# Editing a nanobody against PhnO

The target is the PhnO protein from Actinomycetes: MIRLIALDPSRRADWAELIAAFDGGAVDGSGFDAGEEIDTSEAGFGAYLEHRLGEADTAREPAPGRVHCTDRWIEQDGRLVGFLAIRHALNRFLFDVGGHIGYSVRPDARLRGVATAALAAGVEEARALGIDPVLVTCREDNEGSRRTIEANGGRLDGGGADGRLDGGGESGSDGMRRYWIGAAARPTRPAA

The starting nanobody, numbered sequentially along its chain: QVQLVESGGGVVQPGRSLRLSCAASGFTLSDYNMGWYRQAPGKQRELVARIFSRSGSKNYADSVKGRFTISRDNSKNTMYLQMNSLKPEDTAVYYCAAYISYDDSAVLLHWGQGTQVTVSS

A model of the two together, with the target as the first chain:
């Protein structure tokens, strides 16, 4: 009963409830930055939709430093429970830290099964966009995310220039684990 | 090309005010999150204030809250830092920066060269 849905202009109240459920915490995959005040009024919701759907529009050039991005809401049994974003390409930051997919589940709906199912669906959508392999990252100390990514077939990047993915190393010195999902060879690190 | 140029630094007595400016060229300032950072000798660079591109909301370090105000004038493609009630511990090189964020992480894309602020009694 977990699915990814398109942003729905008629569901501001549900979106506002979802935002409130994070209680000021980080909302990964939502298009909002940590520390940013979120305006959940009609005007704020309109601006959110315009911004996020605009970044998904491949006929438009992304803002400098940005990439095209497809946003989804995570729905469980008709209730919004989270956000998921699919970045269409990797710039250096996304290769190093952000990955192709960012996601979050509201605290009161956090079961590993929800995040695992959402990520599986996100990987399928990424593949439909021509992304293979898919990069998903997490902090080293985030066991829940590590398990979620590994349950989706993530292979830990060893960090070497030779492109090995079979667990030849630890997480990077920055405390990030970088996993690749899919059979294709991983791309080389983008230039700055 | 992209540039950030700070101005307005100087030497002032405690309790006085300064206004820093950060002029952006080669990009539209309102497309980016913008921040002021400072670095005192021998210390790590720290965030002082930031303004989010989309919402215009602002954050401040606890040490400057109530005394400093970040603002921007999009028609002049310029960001400002109004620094009131300056203290000796505000002595540092002040940098403006343009950055983007993904979730809880930020990427600093451009830095200015810095402007010195010295508060001495």
């Amino acid at each position: 009963m977990i699915r990814l849905i398109a942003l729905d202009p008629s569901r501001r109240a549900d979106w506002a409830e979802l935002i409130a459920a994070f209680d000021g915490g980080a909302v990964d995959g939502s298009g909002f930055d940590a520390g940013e005040e979120i305006d959940t009024s009609e005007a704020g919701f309109g601006a959110y939709l315009e911004h996020r759907l605009g970044e998904a529009d491949t006929a438009r050039e992304p803002a400098p430093g940005r990439v095209h991005c497809t946003d989804r809401w995570i729905e469980q049994d008709g209730r919004l429970v989270g956000f998921l974003a699919i970045r269409h390409a990797l710039n250096r930051f996304l290769f190093d830290v952000g990955g192709h997919i960012g996601y979050s589940v509201r605290p009161d709906a956090r079961l590993r099964g929800v995040a695992t199912a959402a990520l599986a669906a996100g990987v399928e959508e990424a593949r439909a966009l021509g992304i293979d392999p898919v990069l998903v990252t997490c902090r080293e100390d985030n066991e829940g995310s590590r398990r979620t990514i590994e349950a989706n077939g993530g292979r830990l990047d060893g960090g070497g220039a030779d492109g090995r993915l079979d667990g030849g190393g630890e997480s990077g010195s920055d405390g990030m684990r970088r996993y690749w999902i899919g059979a294709a060879a991983r791309p080389t690190r983008p230039a700055a | 090309q992209v540039q950030l140029v700070e101005s307005g630094g100087g030497v002032v007595q405690p309790g006085r005010s300064l206004r820093l400016s950060c002029a952006a060229s080669g990009f539209t300032l309102s497309d980016y999150n913008m921040g002021w950072y400072r670095q005192a000798p021998g210390k790590q660079r720290e965030l002082v204030a930031r303004i989010f591109s989309r919402s215009g909301s602002k954050n401040y370090a606890d040490s400057v809250k109530g005394r400093f105000t970040i603002s921007r004038d999009n028609s002049k493609n310029t960001m400002y830092l109004q620094m009131n009630s300056l203290k000796p511990e505000d002595t540092a090189v002040y940098y403006c920066a343009a950055y983007i964020s993904y979730d809880d992480s930020a990427v600093l894309l451009h830095w200015g060269q810095g402007t010195q602020v010295t508060v001495s009694s």

All structures and effects on binding described here are computational predictions, not measurements.

## F52→Y/S55→H/Y102→A

Three edits are made to the binder: F52→Y/S55→H/Y102→A. The predicted outcome for binding is a steep decline. In the starting binder, F52 rests against target D33, G35 and E36, S55 hydrogen-bonds to target E36, and Y102 lies against target R66, F93 and L94. The variant cannot be placed reliably. Removing the ring at 102 is a plausible cause, but either enlarged CDR2 residue could share the blame.

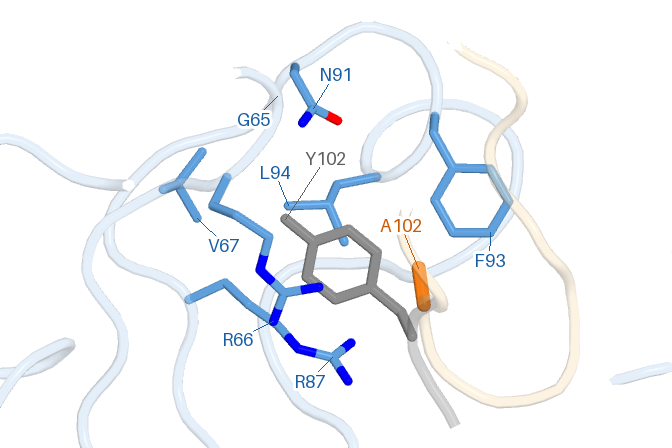
Y102→A, overlaid on the earlier pose near target R66, F93 and L94, with the old side chain gray, the new one orange and target residues blue. Here and below, any dashes link polar atoms that lie close in one sampled model; only those that persist from model to model count as bonds in the text.

## F52→H/Y102→H

The outcome of F52→H/Y102→H is a predicted loss of binding. Binder H52 keeps target E36 but releases D33 and G35, while binder H102 keeps target F93 and L94 but releases R66. The smaller, more polar rings probably cover these surfaces less well. The starting design remains the running best.

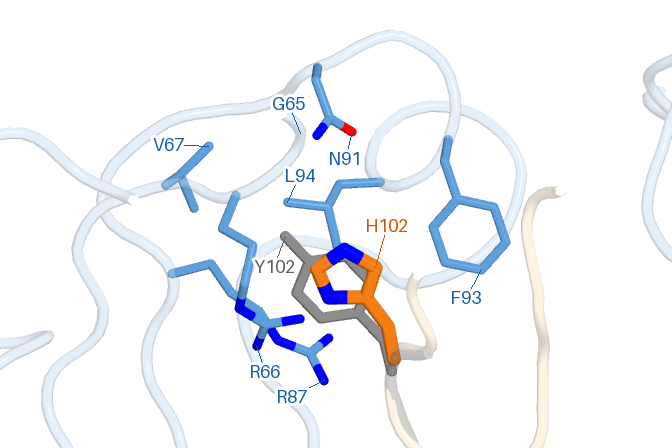
Y102→H beside target R66, F93 and L94.

## S101→F

As far as modelled binding goes, S101→F is beneficial. This CDR3 residue retains its contact with target D33 and its backbone hydrogen bond to target R66, and now also reaches A34. The ring likely buries surface that serine leaves open. Elsewhere, binder R54 gains a hydrogen bond to target H51. This variant becomes the running best.

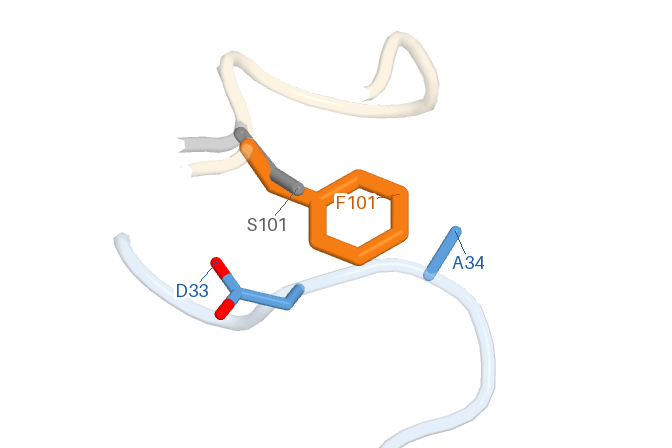
S101→F beside target D33 and A34.

## R54→S/F101→S

The binder receives R54→S/F101→S, and predicted binding declines. Binder S54 trades arginine's hydrogen bond to target H51 for one to E36, and binder S101 hydrogen-bonds to target D33 but loses A34. The new polar bonds apparently do not repay the loss of two large side chains, although undoing F101 could alone explain the result.

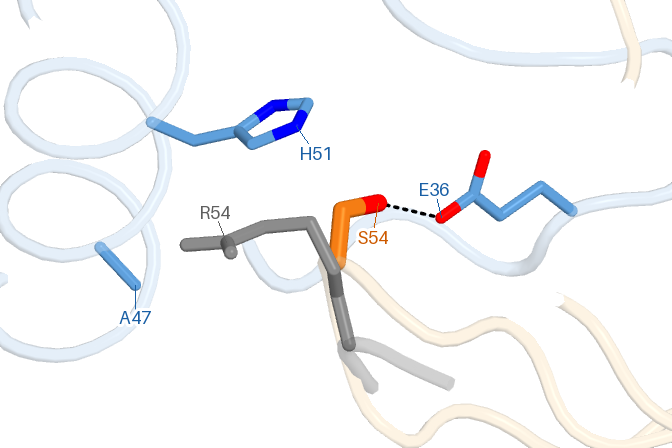
R54→S with target E36, A47 and H51.

## S55→D

The computed outcome of S55→D is a large loss of binding. The binder's serine touches and hydrogen-bonds to target E36. No dependable arrangement emerges for the variant, but aspartate would replace a hydrogen-bond donor with a negative charge beside that glutamate, making repulsion a likely cause.

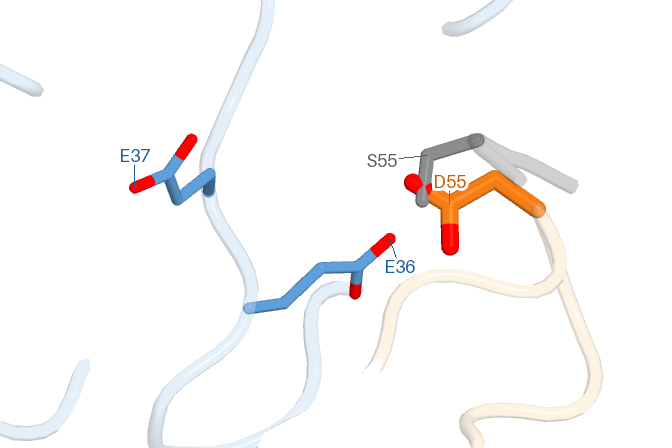
S55→D near target E36 and E37.

## Y32→F/D103→L/V107→L

For predicted binding, Y32→F/D103→L/V107→L is strongly detrimental. Binder D103 forms a salt bridge with target R87 and hydrogen bonds to the target backbone at G29 and A34. Leucine keeps only a contact with target D28, and its neighbors F101 and Y102 lose interactions with target R66. Binder position 32 still meets target P64, while L107 only grazes target F93. The lost polar anchor is the likeliest cause, though it is not isolated here.

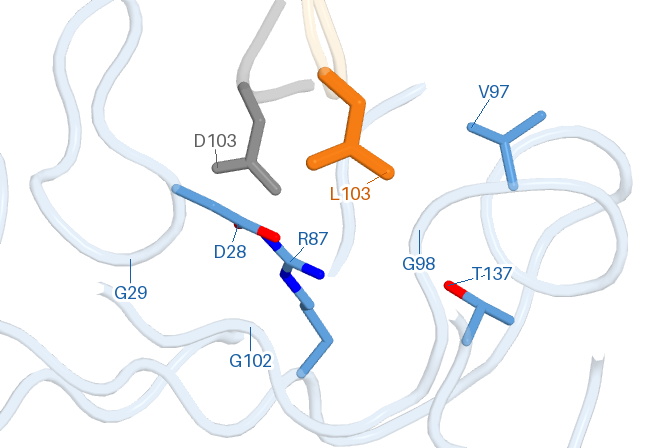
D103→L among target D28, G29 and R87.

## R54→Q/F101→Y/D104→N

With R54→Q/F101→Y/D104→N, the expected outcome for binding is a decline. Binder Q54 spreads over target F32, Y48 and H51 but lacks the hydrogen bond to H51. Binder Y101 loses both the contact with target A34 and the backbone bond to R66. Position 104 stays peripheral, so the losses at 54 and 101 seem the better explanation.

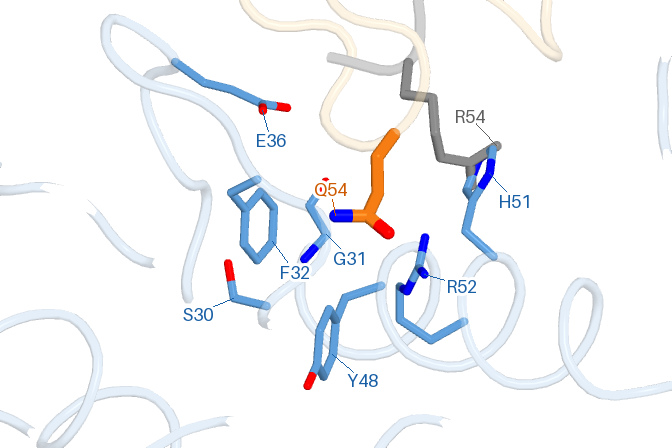
R54→Q near target F32, Y48 and H51.

## Y32→E/R54→E/S105→M

The outcome of Y32→E/R54→E/S105→M is a large predicted loss of binding. In the running best, these positions meet target P64, H51 and F93, respectively, but the variant's placement is too uncertain to compare. Two added negative charges may be poorly tolerated by a target surface already carrying D33, E36 and E37.

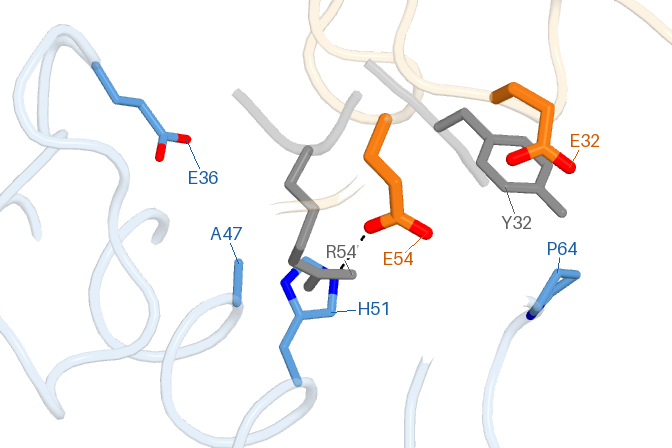
R54→E and Y32→E with target E36, H51 and P64.

## D103→H

As far as computed binding goes, D103→H is severely detrimental. The variant has no trustworthy position on the target. Histidine is bulkier than aspartate and lacks its negative charge, so it presumably cannot pair with target R87 while fitting against the G29 backbone. This single edit shows that position 103 matters in its own right.

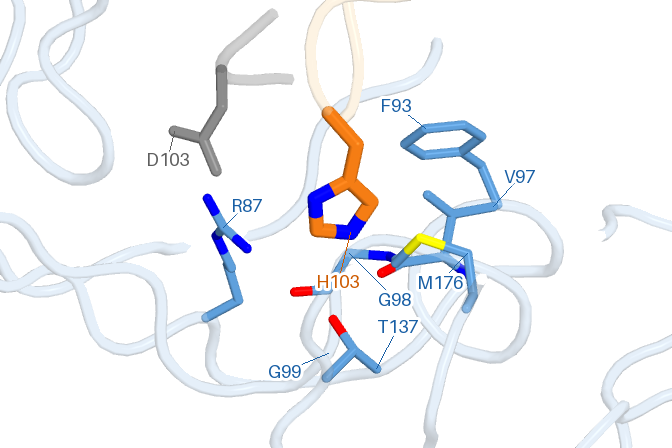
D103→H, overlaid on the earlier pose near target R87, F93 and V97.

## N59→Y/F101→M/D103→V

The edits N59→Y/F101→M/D103→V are made, and predicted binding declines sharply. Binder Y59 gives up a marginal contact with target G35, while M101 still covers target D33 and A34. Like leucine, V103 touches target D28 but forfeits the salt bridge and hydrogen bonds. This again suggests that a hydrophobic group cannot replace the carboxylate.

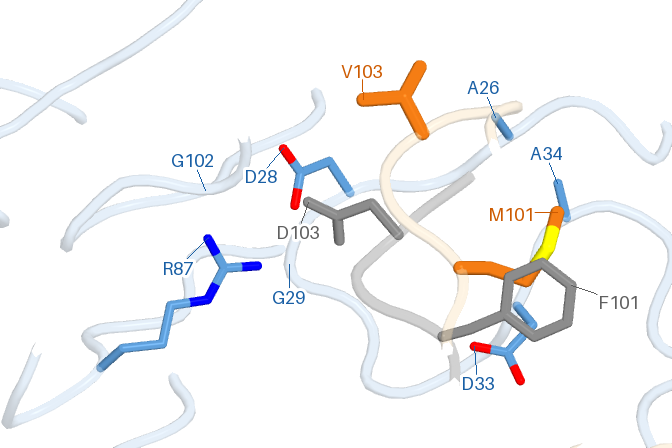
D103→V and F101→M with target D28, D33, A34 and R87.

## D104→S/S105→F

The outcome of D104→S/S105→F is a predicted gain in binding. Binder D104 only brushes target D28 and A34, whereas serine hydrogen-bonds to D28 and removes a negative charge near it. Binder S105 touches target F93 alone, whereas phenylalanine also reaches V97, R139 and M176, a largely hydrophobic patch suited to a ring. Either edit could supply the gain, and both join F101 in the running best.

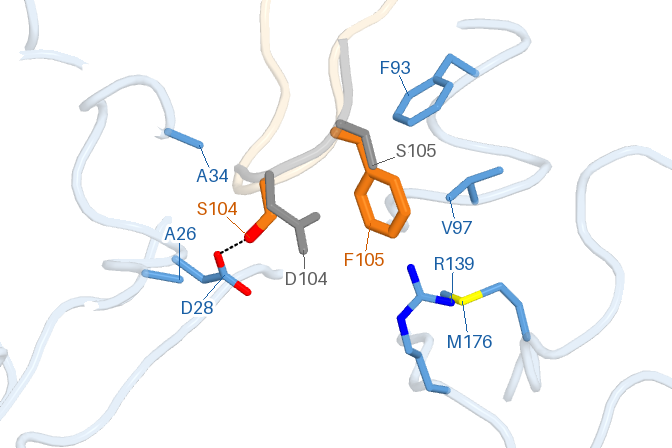
D104→S and S105→F with target D28, F93, V97, R139 and M176.

## D31→F/D103→E/A106→I

For modelled binding, D31→F/D103→E/A106→I is strongly detrimental. Binder E103 preserves the links to target R87 and G29. At two binder positions previously without stable contacts, F31 meets target P64 and I106 skims target E170. These contacts do not explain so large a loss.

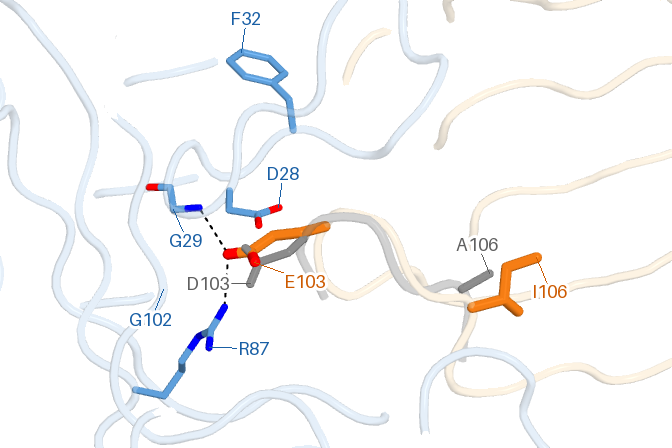
D103→E and A106→I with target D28, G29 and R87.

## D103→E

The single edit D103→E is made to the binder. The predicted outcome for binding is a decline. Glutamate keeps the salt bridge to target R87 and the hydrogen bond to G29, but binder Y102 loses a hydrogen bond to target N91. The extra methylene may nudge the loop out of its preferred fit.

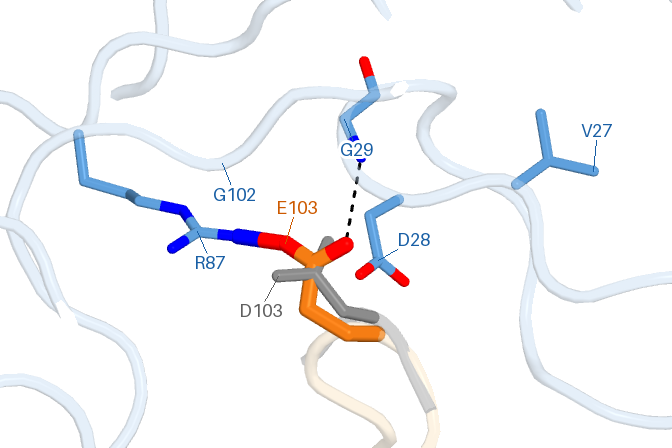
D103→E beside target V27, D28, G29 and R87.

## D31→F/D103→E

The expected outcome of D31→F/D103→E is a large loss of binding. Binder E103 holds target R87 but loses the hydrogen bond to G29, and binder F31, like the aspartate it replaces, finds no lasting partner. The loss exceeds that of D103→E alone, so D31→F appears to add a cost, perhaps indirectly through loop shape.

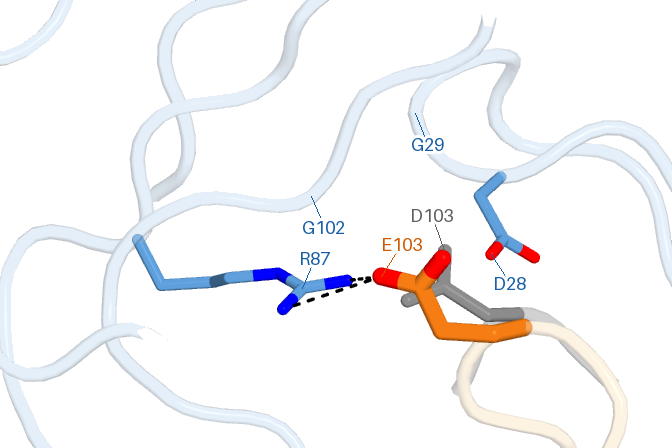
D103→E with target D28, G29, R87 and G102.

## D103→E/V107→R/L108→A

As far as predicted binding goes, D103→E/V107→R/L108→A is beneficial. Where binder V107 touches only target F93, arginine adds a salt bridge to target D96, contact with L165 and a hydrogen bond to the D162 backbone, despite lying near target R189. Binder A108 lightly touches target L165 and D166, where leucine had no stable contact, and framework Y37 gains a hydrogen bond to target E170.

Binder E103 keeps its salt bridge and now nestles along the target loop from V27 to A34, adding hydrogen bonds to G31, D33 and A34. Since D103→E alone is unfavorable, the gain probably depends on R107, A108 or both, which may also help glutamate fit. All three edits are carried forward.

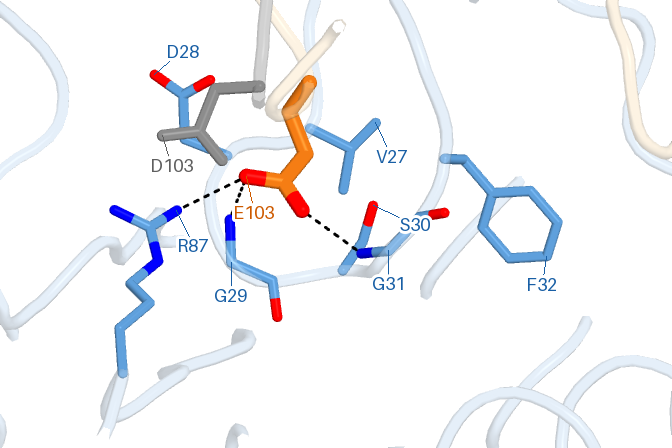
D103→E among target V27, D28, G29, G31, F32 and R87.

## The resulting design

The overall best carries S101→F/D103→E/D104→S/S105→F/V107→R/L108→A, all in CDR3. It has a confidently modelled interface and is predicted to bind far better than the starting design.

Its sequence is: QVQLVESGGGVVQPGRSLRLSCAASGFTLSDYNMGWYRQAPGKQRELVARIFSRSGSKNYADSVKGRFTISRDNSKNTMYLQMNSLKPEDTAVYYCAAYIFYESFARALHWGQGTQVTVSS

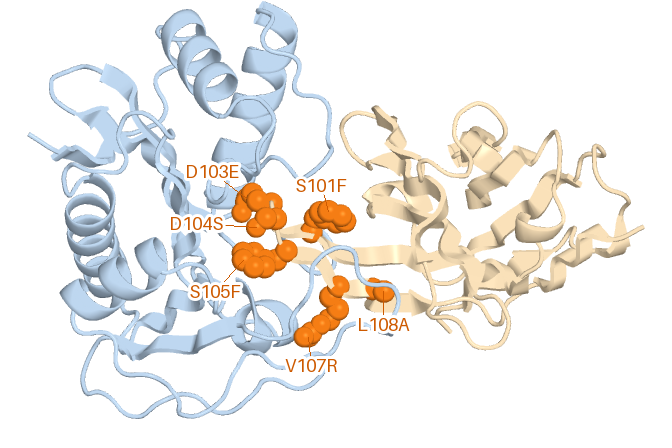
The whole final complex, with the target pale blue, the binder pale orange and the side chains that differ from the start as orange spheres.

## What PhnO wants from a binder

The predictions favor a CDR3 with a carboxylate at 103, facing target R87 and the backbone around G29. Aspartate serves well, while glutamate comes out ahead only alongside R107 and A108. Aromatic residues flank this anchor: F101 against target D33, Y102 against target R66, F93 and L94, and F105 on the target's F93, V97 and M176 patch. A small hydrogen-bond donor at 104 and a long positive side chain at 107 complement target D28 and D96, although the edits at 104, 105 and 107 are favored only as parts of combinations.

In CDR2, the predictions favor keeping F52 and S55 beside target E36, and R54 against target H51. They most clearly disfavor aspartate at 55 and histidine at 103. Combined edits also argue against hydrophobic residues at 103, smaller side chains at 52 and 102, glutamates at 32 and 54, and phenylalanine at 31.